Q: The target is a bacterial rhodanese domain-containing protein: MKQLSPEELKQWMDSGKEFQLLDVREQWEYDLCKIGNATLSPLGTLQVKPPELDKEKPVIVYCHHGRRSAMGCTILSTLGFKNLYNLTGGIDAYSDQIDSTIEKY

The starting binder is an antibody Fv: VH: QVQLVQSGAEVKKPGASVKVSCRASGYTSTLPLVSWVRQAPGQGLEWMGWILHGFDLTDYSQKLQGRVTMTTDTSTNTVYMELRTLQSDDTAVYYCAREPLLFLIKNPRENIYVWGQGTTVTVSS VL: DVVMTQSPLSLPVTLGQPASISCRSSQSYNPNSDYNDLNWFQQGPGQSPRRLIYKADKRDSGVPDRFSGSGSGTDFTLKISRVEAEDVGVYYCMQSYDFVETFGGGTKVEIK

Modelled complex:
């Protein structure tokens, strides 16, 4: 997996770069806040119900602080995903650095 | 049954490094997490970090970040913990422990938390 | 960082009597979370630790039913309903939160 900063994610969004955004938090966290139109796939479901994403295209995986998503990237790599990025500091860092309208918790 | 066997006792001088091995037998989990925990003489348990066996995923305690490195050798089912720049207060018994990742367990038989026998590391001038 | 506060430090008990050990965490426990676990360990004299309780109240395999865990939020208790001689040792609570592990300071149980 590669690390992607919140500022780099914003640059990808602004440039129109093609990527897939995956939220591995729990449903209640996703209901509170999320980045863009991220697909929700809680960490505990990744092996039994893999997300329907393109395994060859970039997937940016995020959680609250970046630890769950690092584990998520490792699980996804065992499922054949080849282009994985971990959002450094998660949605918490993204809220602080990029989008202050995202509710912190 | 899962067993963890650690390498033997070591005596080191301040400033040296130590590398402790932890070999597993009977692993059945697809994603086994191995933690390292140390215990100074007469003291409590202190978490050092973990490694996901067979992967390049680790997390280290903030206190030890920069001095500790954990690695795996899947061909021998062995995890290594290296602690660098040893000081006298690093004198301890070092344990490895195999932890279940509870969110991944489908079979109750995989819910196994087991400890190695411990490795005494003495740091003396 | 999570802080685990365990009390008492030393617990002398009479054989056959109950014992109770307290643990407080600075991080609230949620039993439905995949990344938040509350454990109790036992370490006999000269031995490696073993897990007694996980998920705050679930006994590990082979643990006698005289051991029970309880608690919610930030306050947790390990109880031994009738202390036996083999129960001497040091007991540790531990919270695994966001994959970071924090042990309590330990409680030494001894027969008086």
């Amino acid at each position: 997996m590669k690390q992607l900063s919140p500022e780099e994610l914003k640059q990808w969004m602004d440039s129109g770069k093609e990527f897939q955004l995956l939220d591995v938090r729990e449903q209640w966290e996703y209901d509170l806040c999320k980045i863009g139109n991220a697909t929700l796939s809680p960490l505990g479901t990744l092996q039994v119900k893999p997300p329907e994403l393109d395994k060859e295209k970039p997937v940016i995986v995020y959680c609250h602080h970046g630890r769950r998503s690092a584990m998520g990237c490792t699980i996804l790599s065992t499922l054949g995903f080849k282009n994985l990025y971990n959002l450094t500091g998660g949605i918490d860092a993204y809220s602080d650095q990029i989008d202050s309208t995202i509710e912190k918790y | 049954q899962v067993q963890l066997v650690q390498s033997g006792a070591e005596v080191k001088k301040p400033g040296a490094s130590v590398k402790v091995s932890c070999r597993a037998s009977g692993y059945t989990s697809t994603l086994p997490l191995v933690s390292w925990v140390r215990q100074a003489p007469g003291q409590g348990l202190e978490w050092m970090g973990w490694i996901l066996h067979g992967f390049d995923l680790t997390d280290y305690s903030q206190k030890l970040q920069g001095r500790v490195t954990m690695t795996t050798d899947t061909s021998t089912n062995t995890v290594y913990m290296e602690l660098r720049t040893l000081q006298s207060d690093d004198t301890a018994v070092y344990y490895c422990a195999r932890e279940p990742l509870l969110f991944l367990i489908k079979n109750p038989r995989e819910n196994i938390y087991v400890w190695g026998q411990g490795t005494t590391v003495t740091v003396s001038s | 960082d999570v802080v685990m506060t365990q009390s008492p430090l030393s617990l002398p008990v009479t054989l056959g009597q109950p014992a109770s050990i307290s643990c407080r965490s600075s991080q609230s426990y949620n039993p439905n979370s995949d990344y938040n676990d509350l454990n109790w360990f036992q370490q006999g004299p000269g031995q490696s630790p073993r897990r007694l309780i996980y998920k705050a109240d679930k006994r590990d395999s082979g643990v006698p039913d005289r051991f029970s865990g309880s608690g919610s939020g930030t306050d947790f208790t390990l109880k031994i309903s009738r202390v036996e001689a083999e129960d001497v040792g040091v007991y540790y609570c531990m919270q695994s939160y966001d994959f970071v592990e924090t042990f309590g300071g330990g409680t030494k149980v001894e027969i008086k």

Where do they meet?

A: Every structure and outcome here is a computer prediction, with nothing measured. Binder residues carry HC for heavy chain or LC for light chain, numbered sequentially along each; residues without a prefix are the target's.

The site centres on a helical face bearing Ala70, Met71, Thr74, Ile75 and Thr78, next to loop residues Leu43 and Gly44. Hydrophobic side chains from CDR-H2 and CDR-H3 cover much of it. Alongside lie Arg67, which pairs with HC Asp59, and Arg68, which meets the light chain.

Q: Taking that design as the baseline, what do HC L57V in CDR-H2 and HC L104E in CDR-H3 do?

A: They are predicted to impair binding. HC Leu57 rests against Ala70 and Met71, whereas valine meets Met1 instead. HC Glu104 keeps the leucine's contact with Gln47 but loses Ile75. Either loss of hydrophobic contact could be responsible.

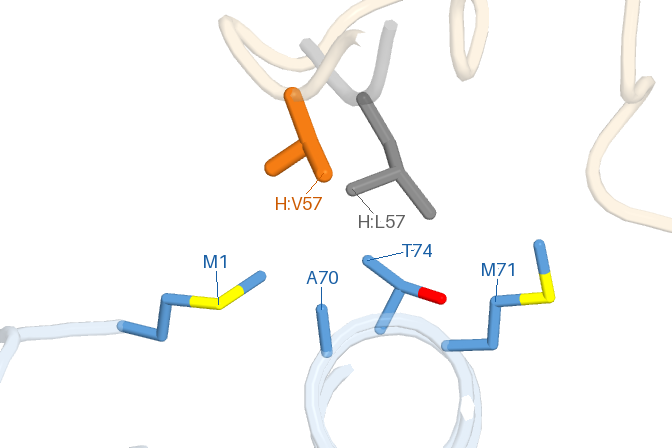
HC L57V, with the old side chain gray, the new one orange, and target Met1, Ala70, Met71 and Thr74 blue. Dashes in these pictures mark polar contacts in a single prediction; some don't hold up in repeat predictions, and the text doesn't count them.

Q: What about HC F55I in CDR-H2 with HC L104Q?

A: That variant ranks far lower. HC Phe55 spans Thr74 and Thr78, but isoleucine reaches only Thr74. HC Gln104 loses Ile75 and just grazes Gln47, so both substitutions leave less of the helix covered.

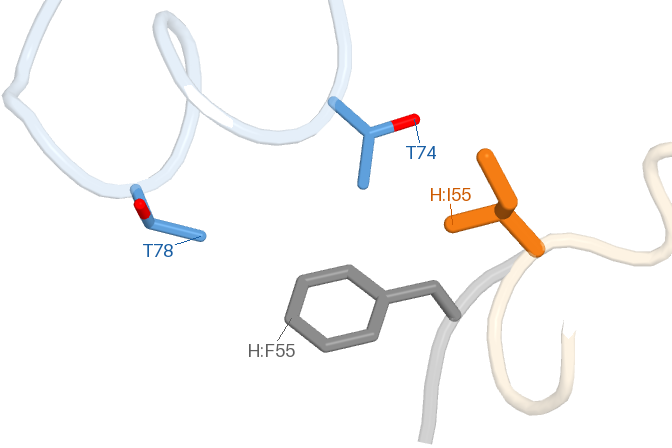
HC F55I beside target Thr74 and Thr78.

Q: And HC L52R and HC D59K in CDR-H2, with LC S33G in CDR-L1?

A: These are predicted to impair binding severely. In the baseline, HC Leu52 lies against Thr74, HC Asp59 forms a salt bridge with Arg67, and LC Ser33 brushes Glu26. The variant cannot be placed reliably, so its contacts are unknown. Repulsion between the added positive charges and Arg67 is one plausible cause.

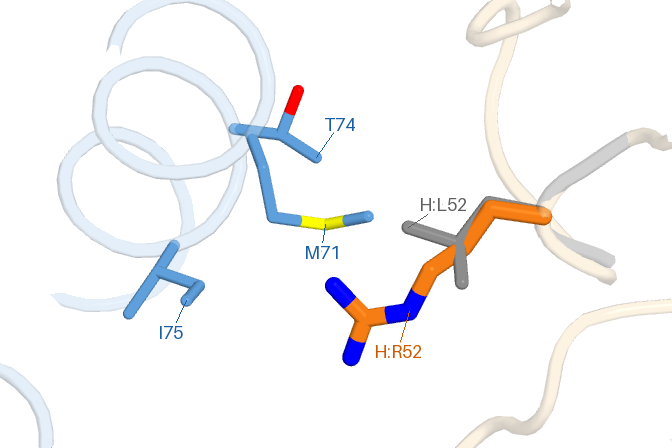
HC L52R laid onto the baseline's pose, near target Met71, Thr74 and Ile75.

Q: How do HC L31V in CDR-H1, HC L57I, and LC F99G in CDR-L3 fare?

A: Together they rank much lower. Glycine removes a ring that contacts Leu43, Arg68 and Met71, and the binder shifts. HC Ile57 trades Met71 for Met1, while HC Val31 loses a faint touch on Ile75. The ring may be an anchor, though its effect is not isolated.

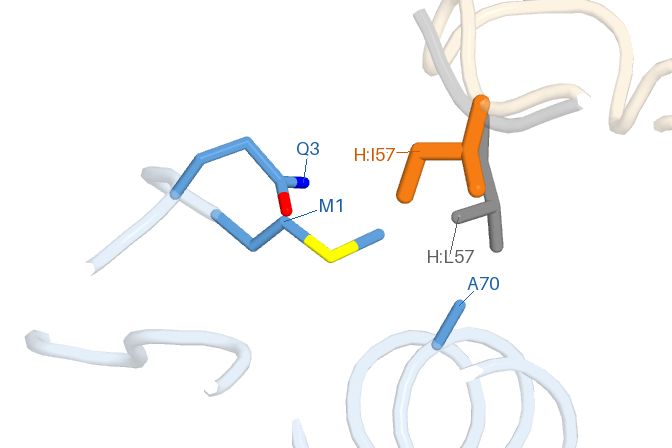
HC L57I near target Met1, Gln3 and Ala70, with the old binder laid onto the new pose.

Q: What happens with HC L57P and, in CDR-L1, LC N32Y?

A: The pair is predicted to impair binding greatly. HC Pro57 gives up Ala70 and Met71 for Met1, and proline may also strain the backbone. LC Tyr32 finds no stable partner, where asparagine lightly touches Glu26.

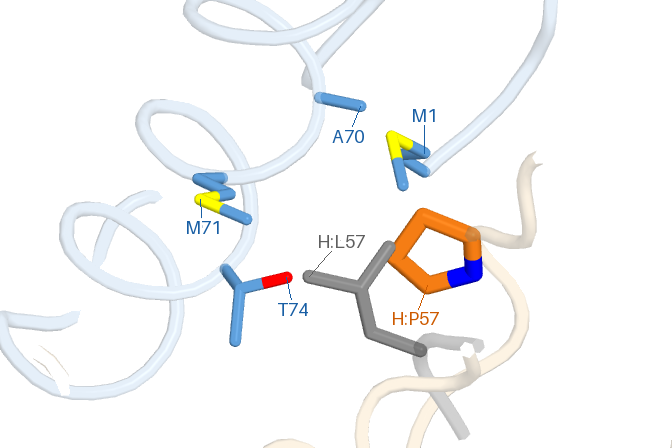
HC L57P with target Met1, Ala70, Met71 and Thr74.

Q: What of HC F55N with HC F103V in CDR-H3?

A: This ranks far lower. HC Phe103 stretches across Leu43, Gly44 and Ile75, while valine keeps only Leu43. HC Asn55 loses Thr78 and scarcely reaches Thr74. Both rings seem to provide a breadth that these smaller side chains lack.

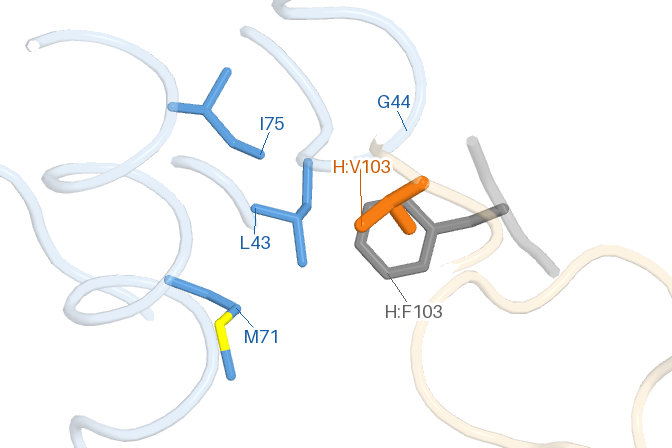
HC F103V with target Leu43, Gly44, Met71 and Ile75.

Q: And LC D34E in CDR-L1 with LC V100P in CDR-L3?

A: They are predicted to impair binding sharply. LC Asp34 makes a backbone hydrogen bond to Glu26, despite their like charges; glutamate leaves that partner and skims Gly44. LC Pro100 loses the valine's contact with Arg67. Nearby, LC Asp98 loses Arg67 and LC Phe99 swaps Leu43 for it, suggesting that proline disturbs the loop.

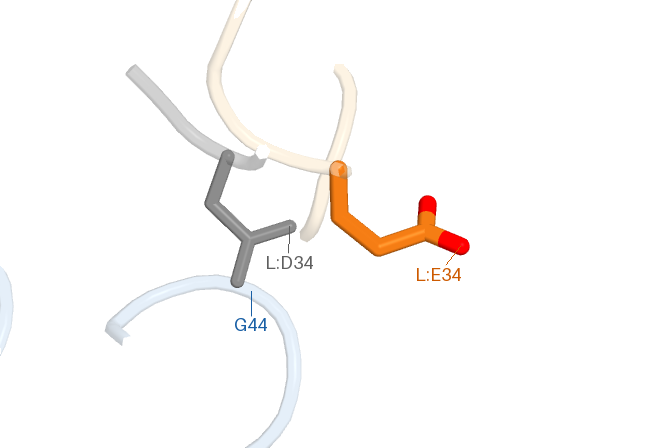
LC D34E near target Gly44, with the old binder laid onto the new pose.

Q: What about LC D34E and LC Y35I in CDR-L1, with LC D98E in CDR-L3?

A: This variant is predicted to improve binding and becomes the baseline. LC Glu98 forms a salt bridge with Arg68, where the shorter aspartate simply rests against Arg67. LC Ile35 gives up the tyrosine's Glu26 contact and hydrogen bond to Arg68, but sits against Leu43 and Arg68. LC Glu34 settles on Gly44. Better charge pairing and less repulsion from Glu26 may both help, though no single substitution can take the credit.

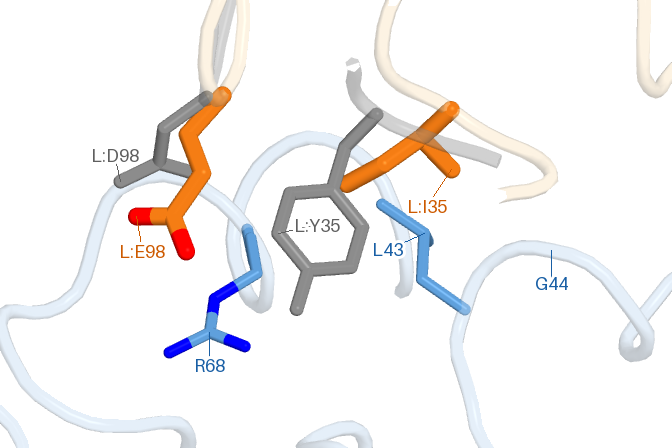
LC Y35I and LC D98E near target Leu43, Gly44 and Arg68, with the old binder laid onto the new pose.

Q: From there, what do LC E34G, LC I35L and LC F99I do?

A: They rank much lower. LC Gly34 loses Gly44, and LC Leu35 keeps Leu43 but not Arg68. LC Ile99 hardly reaches Met71, where phenylalanine covers both it and Leu43. The light chain's contact thins at every changed position.

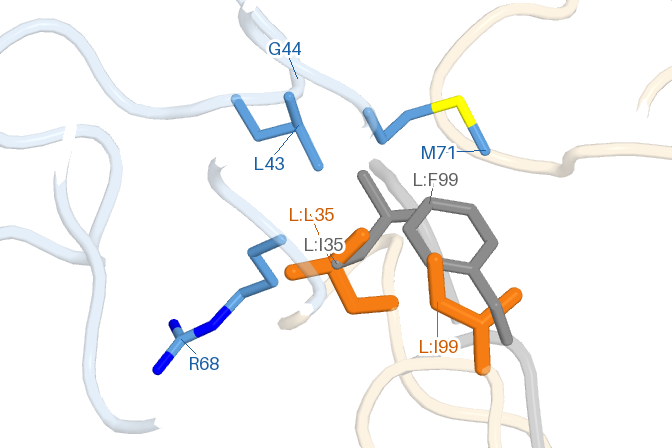
LC I35L and LC F99I with target Leu43, Gly44, Arg68 and Met71.

Q: How about HC L31Q with HC L57F?

A: That ranks lower. HC Phe57 retains Ala70 and Met71, but HC Leu52 loses Thr74, perhaps displaced by the bulkier neighbour. HC Leu31 only brushes Thr74, Ile75 and Thr78, and glutamine keeps just the last of these.

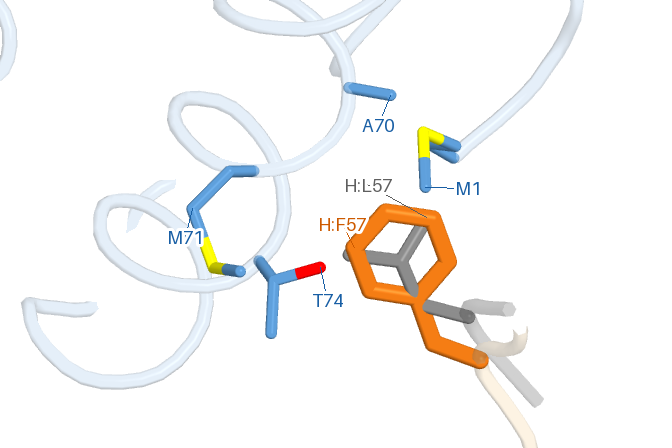
HC L57F beside target Met1, Ala70, Met71 and Thr74.

Q: And HC F103S with LC V100Q?

A: The combination is predicted to impair binding. HC Ser103 holds Gly44 but loses Leu43 and Ile75, and LC Gln100 has only a glancing contact with Arg67. HC Leu104 also comes away from Gln47 and Ile75, so the adjacent ring may help position it.

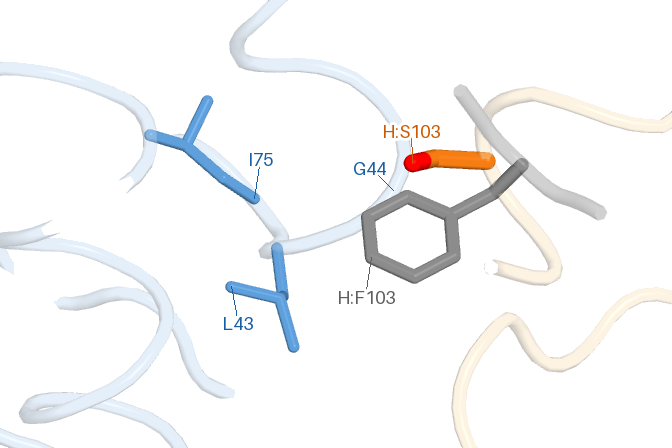
HC F103S with target Leu43, Gly44 and Ile75.

Q: What comes of HC L104S and LC F99D?

A: The variant ranks far lower. HC Ser104 loses Gln47 and Ile75, while LC Asp99 leaves Leu43 and Met71 for Arg67. The binder shifts, and CDR-H2 loses contacts with Thr74 and Thr78. Small polar groups appear poorly suited to these largely hydrophobic patches.

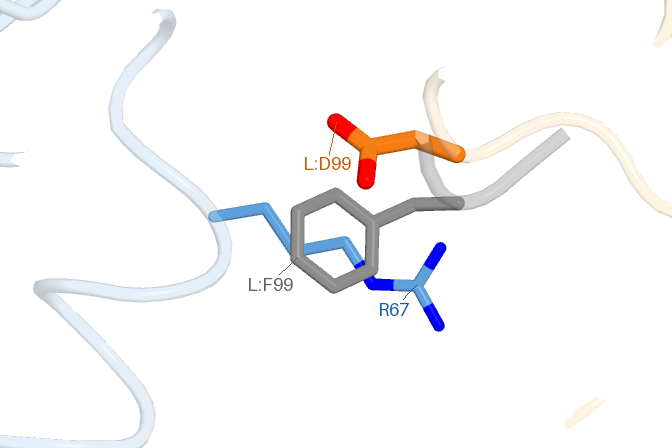
LC F99D near target Arg67, with the old binder laid onto the new pose.

Q: What about HC L31R, HC L57F and LC F99A?

A: They are predicted to impair binding severely. LC Ala99 loses Leu43 and only grazes Met71, HC Phe57 exchanges Met71 for Gln3, and HC Arg31 has no lasting contact. The binder shifts again, consistent with LC Phe99 helping to hold its orientation.

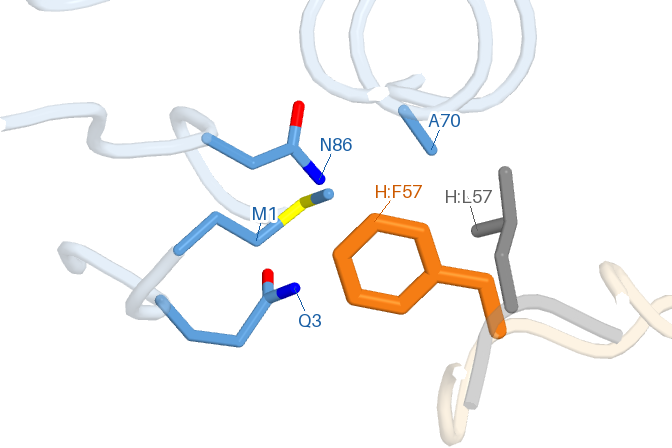
HC L57F near target Met1, Gln3, Ala70 and Asn86, with the old binder laid onto the new pose.

Q: How do HC F55L and HC L104Y compare with the baseline?

A: They rank lower. HC Leu55 keeps Thr74 but loses Thr78, as isoleucine does. HC Tyr104 meets Gln47 and Ile75 just as leucine does, so its extra bulk brings no new partner to offset that loss.

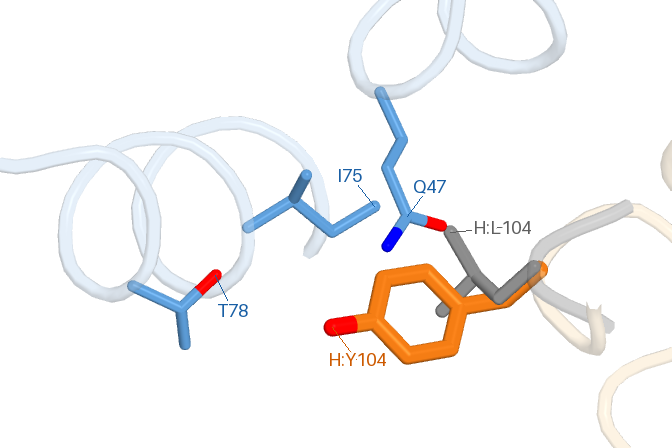
HC L104Y with target Gln47, Ile75 and Thr78.

Q: And HC L52M with HC D59M?

A: This pair ranks higher and is carried into the baseline. HC Met52 lies against Met71, where leucine meets Thr74. HC Met59 gives up the salt bridge but stays against Arg67. Flexible methionines may fit well around Met71 and the arginine's hydrocarbon stem, although their separate contributions are unknown.

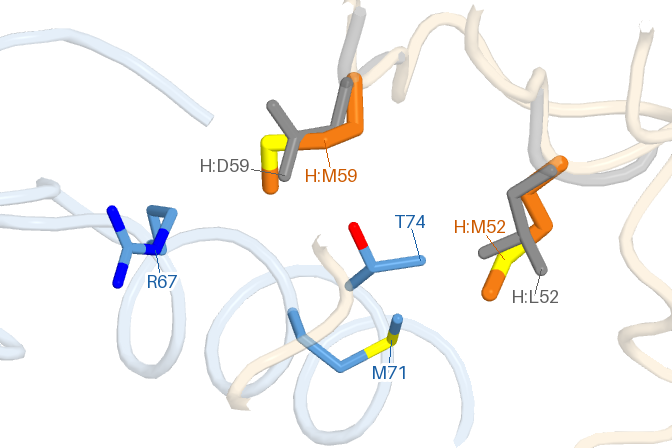
HC L52M and HC D59M with target Arg67, Met71 and Thr74.

Q: What do HC M59V and HC L104F do?

A: They are predicted to impair binding. Both positions keep their partners, Arg67 for HC Val59 and Gln47 and Ile75 for HC Phe104, so those contacts explain little. However, LC Glu98 loses a salt bridge to Arg67 that it makes in the current baseline, which may matter.

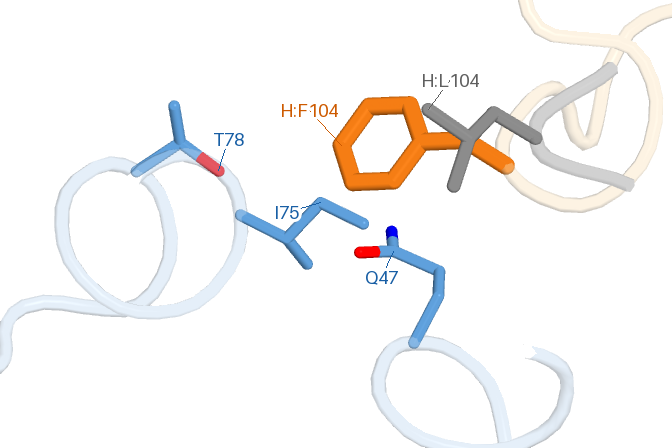
HC L104F beside target Gln47, Ile75 and Thr78.

Q: What about HC L31P with LC E34L?

A: It ranks about the same, so the baseline stays. HC Pro31 loses only faint contacts with Gln47 and Thr78. LC Leu34 rests on Gly44 as glutamate does, suggesting that a charge is unnecessary there.

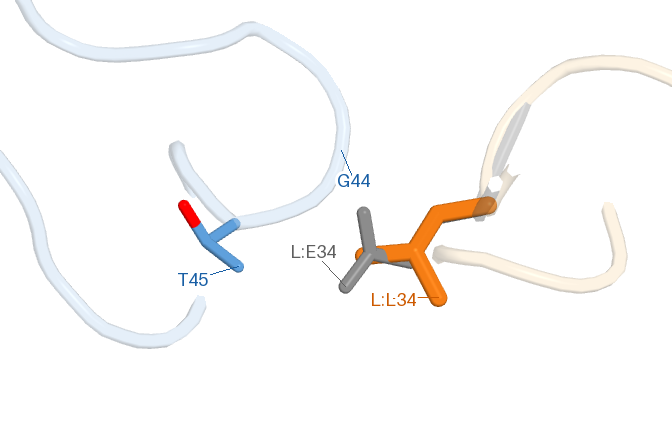
LC E34L with target Gly44 and Thr45.

Q: Which design ranks highest overall?

A: The one carrying HC L52M, HC D59M, LC D34E, LC Y35I and LC D98E. Together these are predicted to improve binding over the start, with a confidently modelled interface. Its sequence is: VH: QVQLVQSGAEVKKPGASVKVSCRASGYTSTLPLVSWVRQAPGQGLEWMGWIMHGFDLTMYSQKLQGRVTMTTDTSTNTVYMELRTLQSDDTAVYYCAREPLLFLIKNPRENIYVWGQGTTVTVSS VL: DVVMTQSPLSLPVTLGQPASISCRSSQSYNPNSEINDLNWFQQGPGQSPRRLIYKADKRDSGVPDRFSGSGSGTDFTLKISRVEAEDVGVYYCMQSYEFVETFGGGTKVEIK

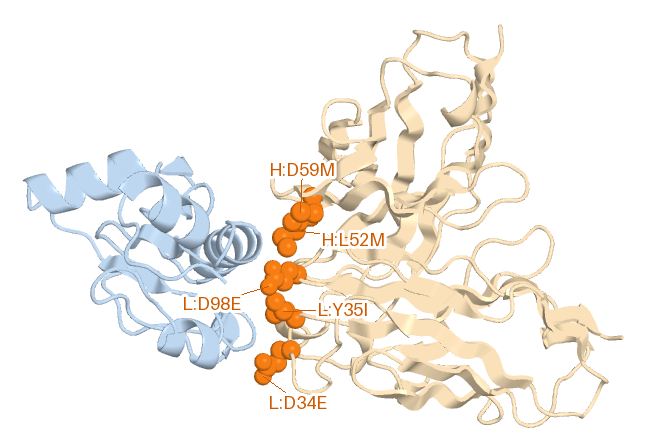
The whole final complex, with the target pale blue, the binder pale orange, and side chains that differ from the start as orange spheres.

Q: So what does this target want from a binder?

A: The predictions favor broad hydrophobic cover over Leu43, Met71 and Ile75, though every variant combines substitutions, so preferences at single positions are inferences. Aromatic rings suit LC Phe99 and HC Phe103, which link the target's loop to its helix, and HC Phe55, which reaches Thr78. HC Leu57 and HC Leu104 are favored over the smaller, polar or aromatic alternatives tried. HC Trp50 and HC Leu101 also contact Met71, but remain untested.

Around Met71 and the arginines, the favored set is flexible HC Met52 and HC Met59, hydrophobic LC Ile35, and LC Glu98, an acid long enough to pair with both Arg67 and Arg68. HC position 31 and LC position 34 appear more tolerant.

The predictions argue against shrinking the three phenylalanines, placing proline at HC position 57 or LC position 100, and adding positive charge to CDR-H2 near Arg67.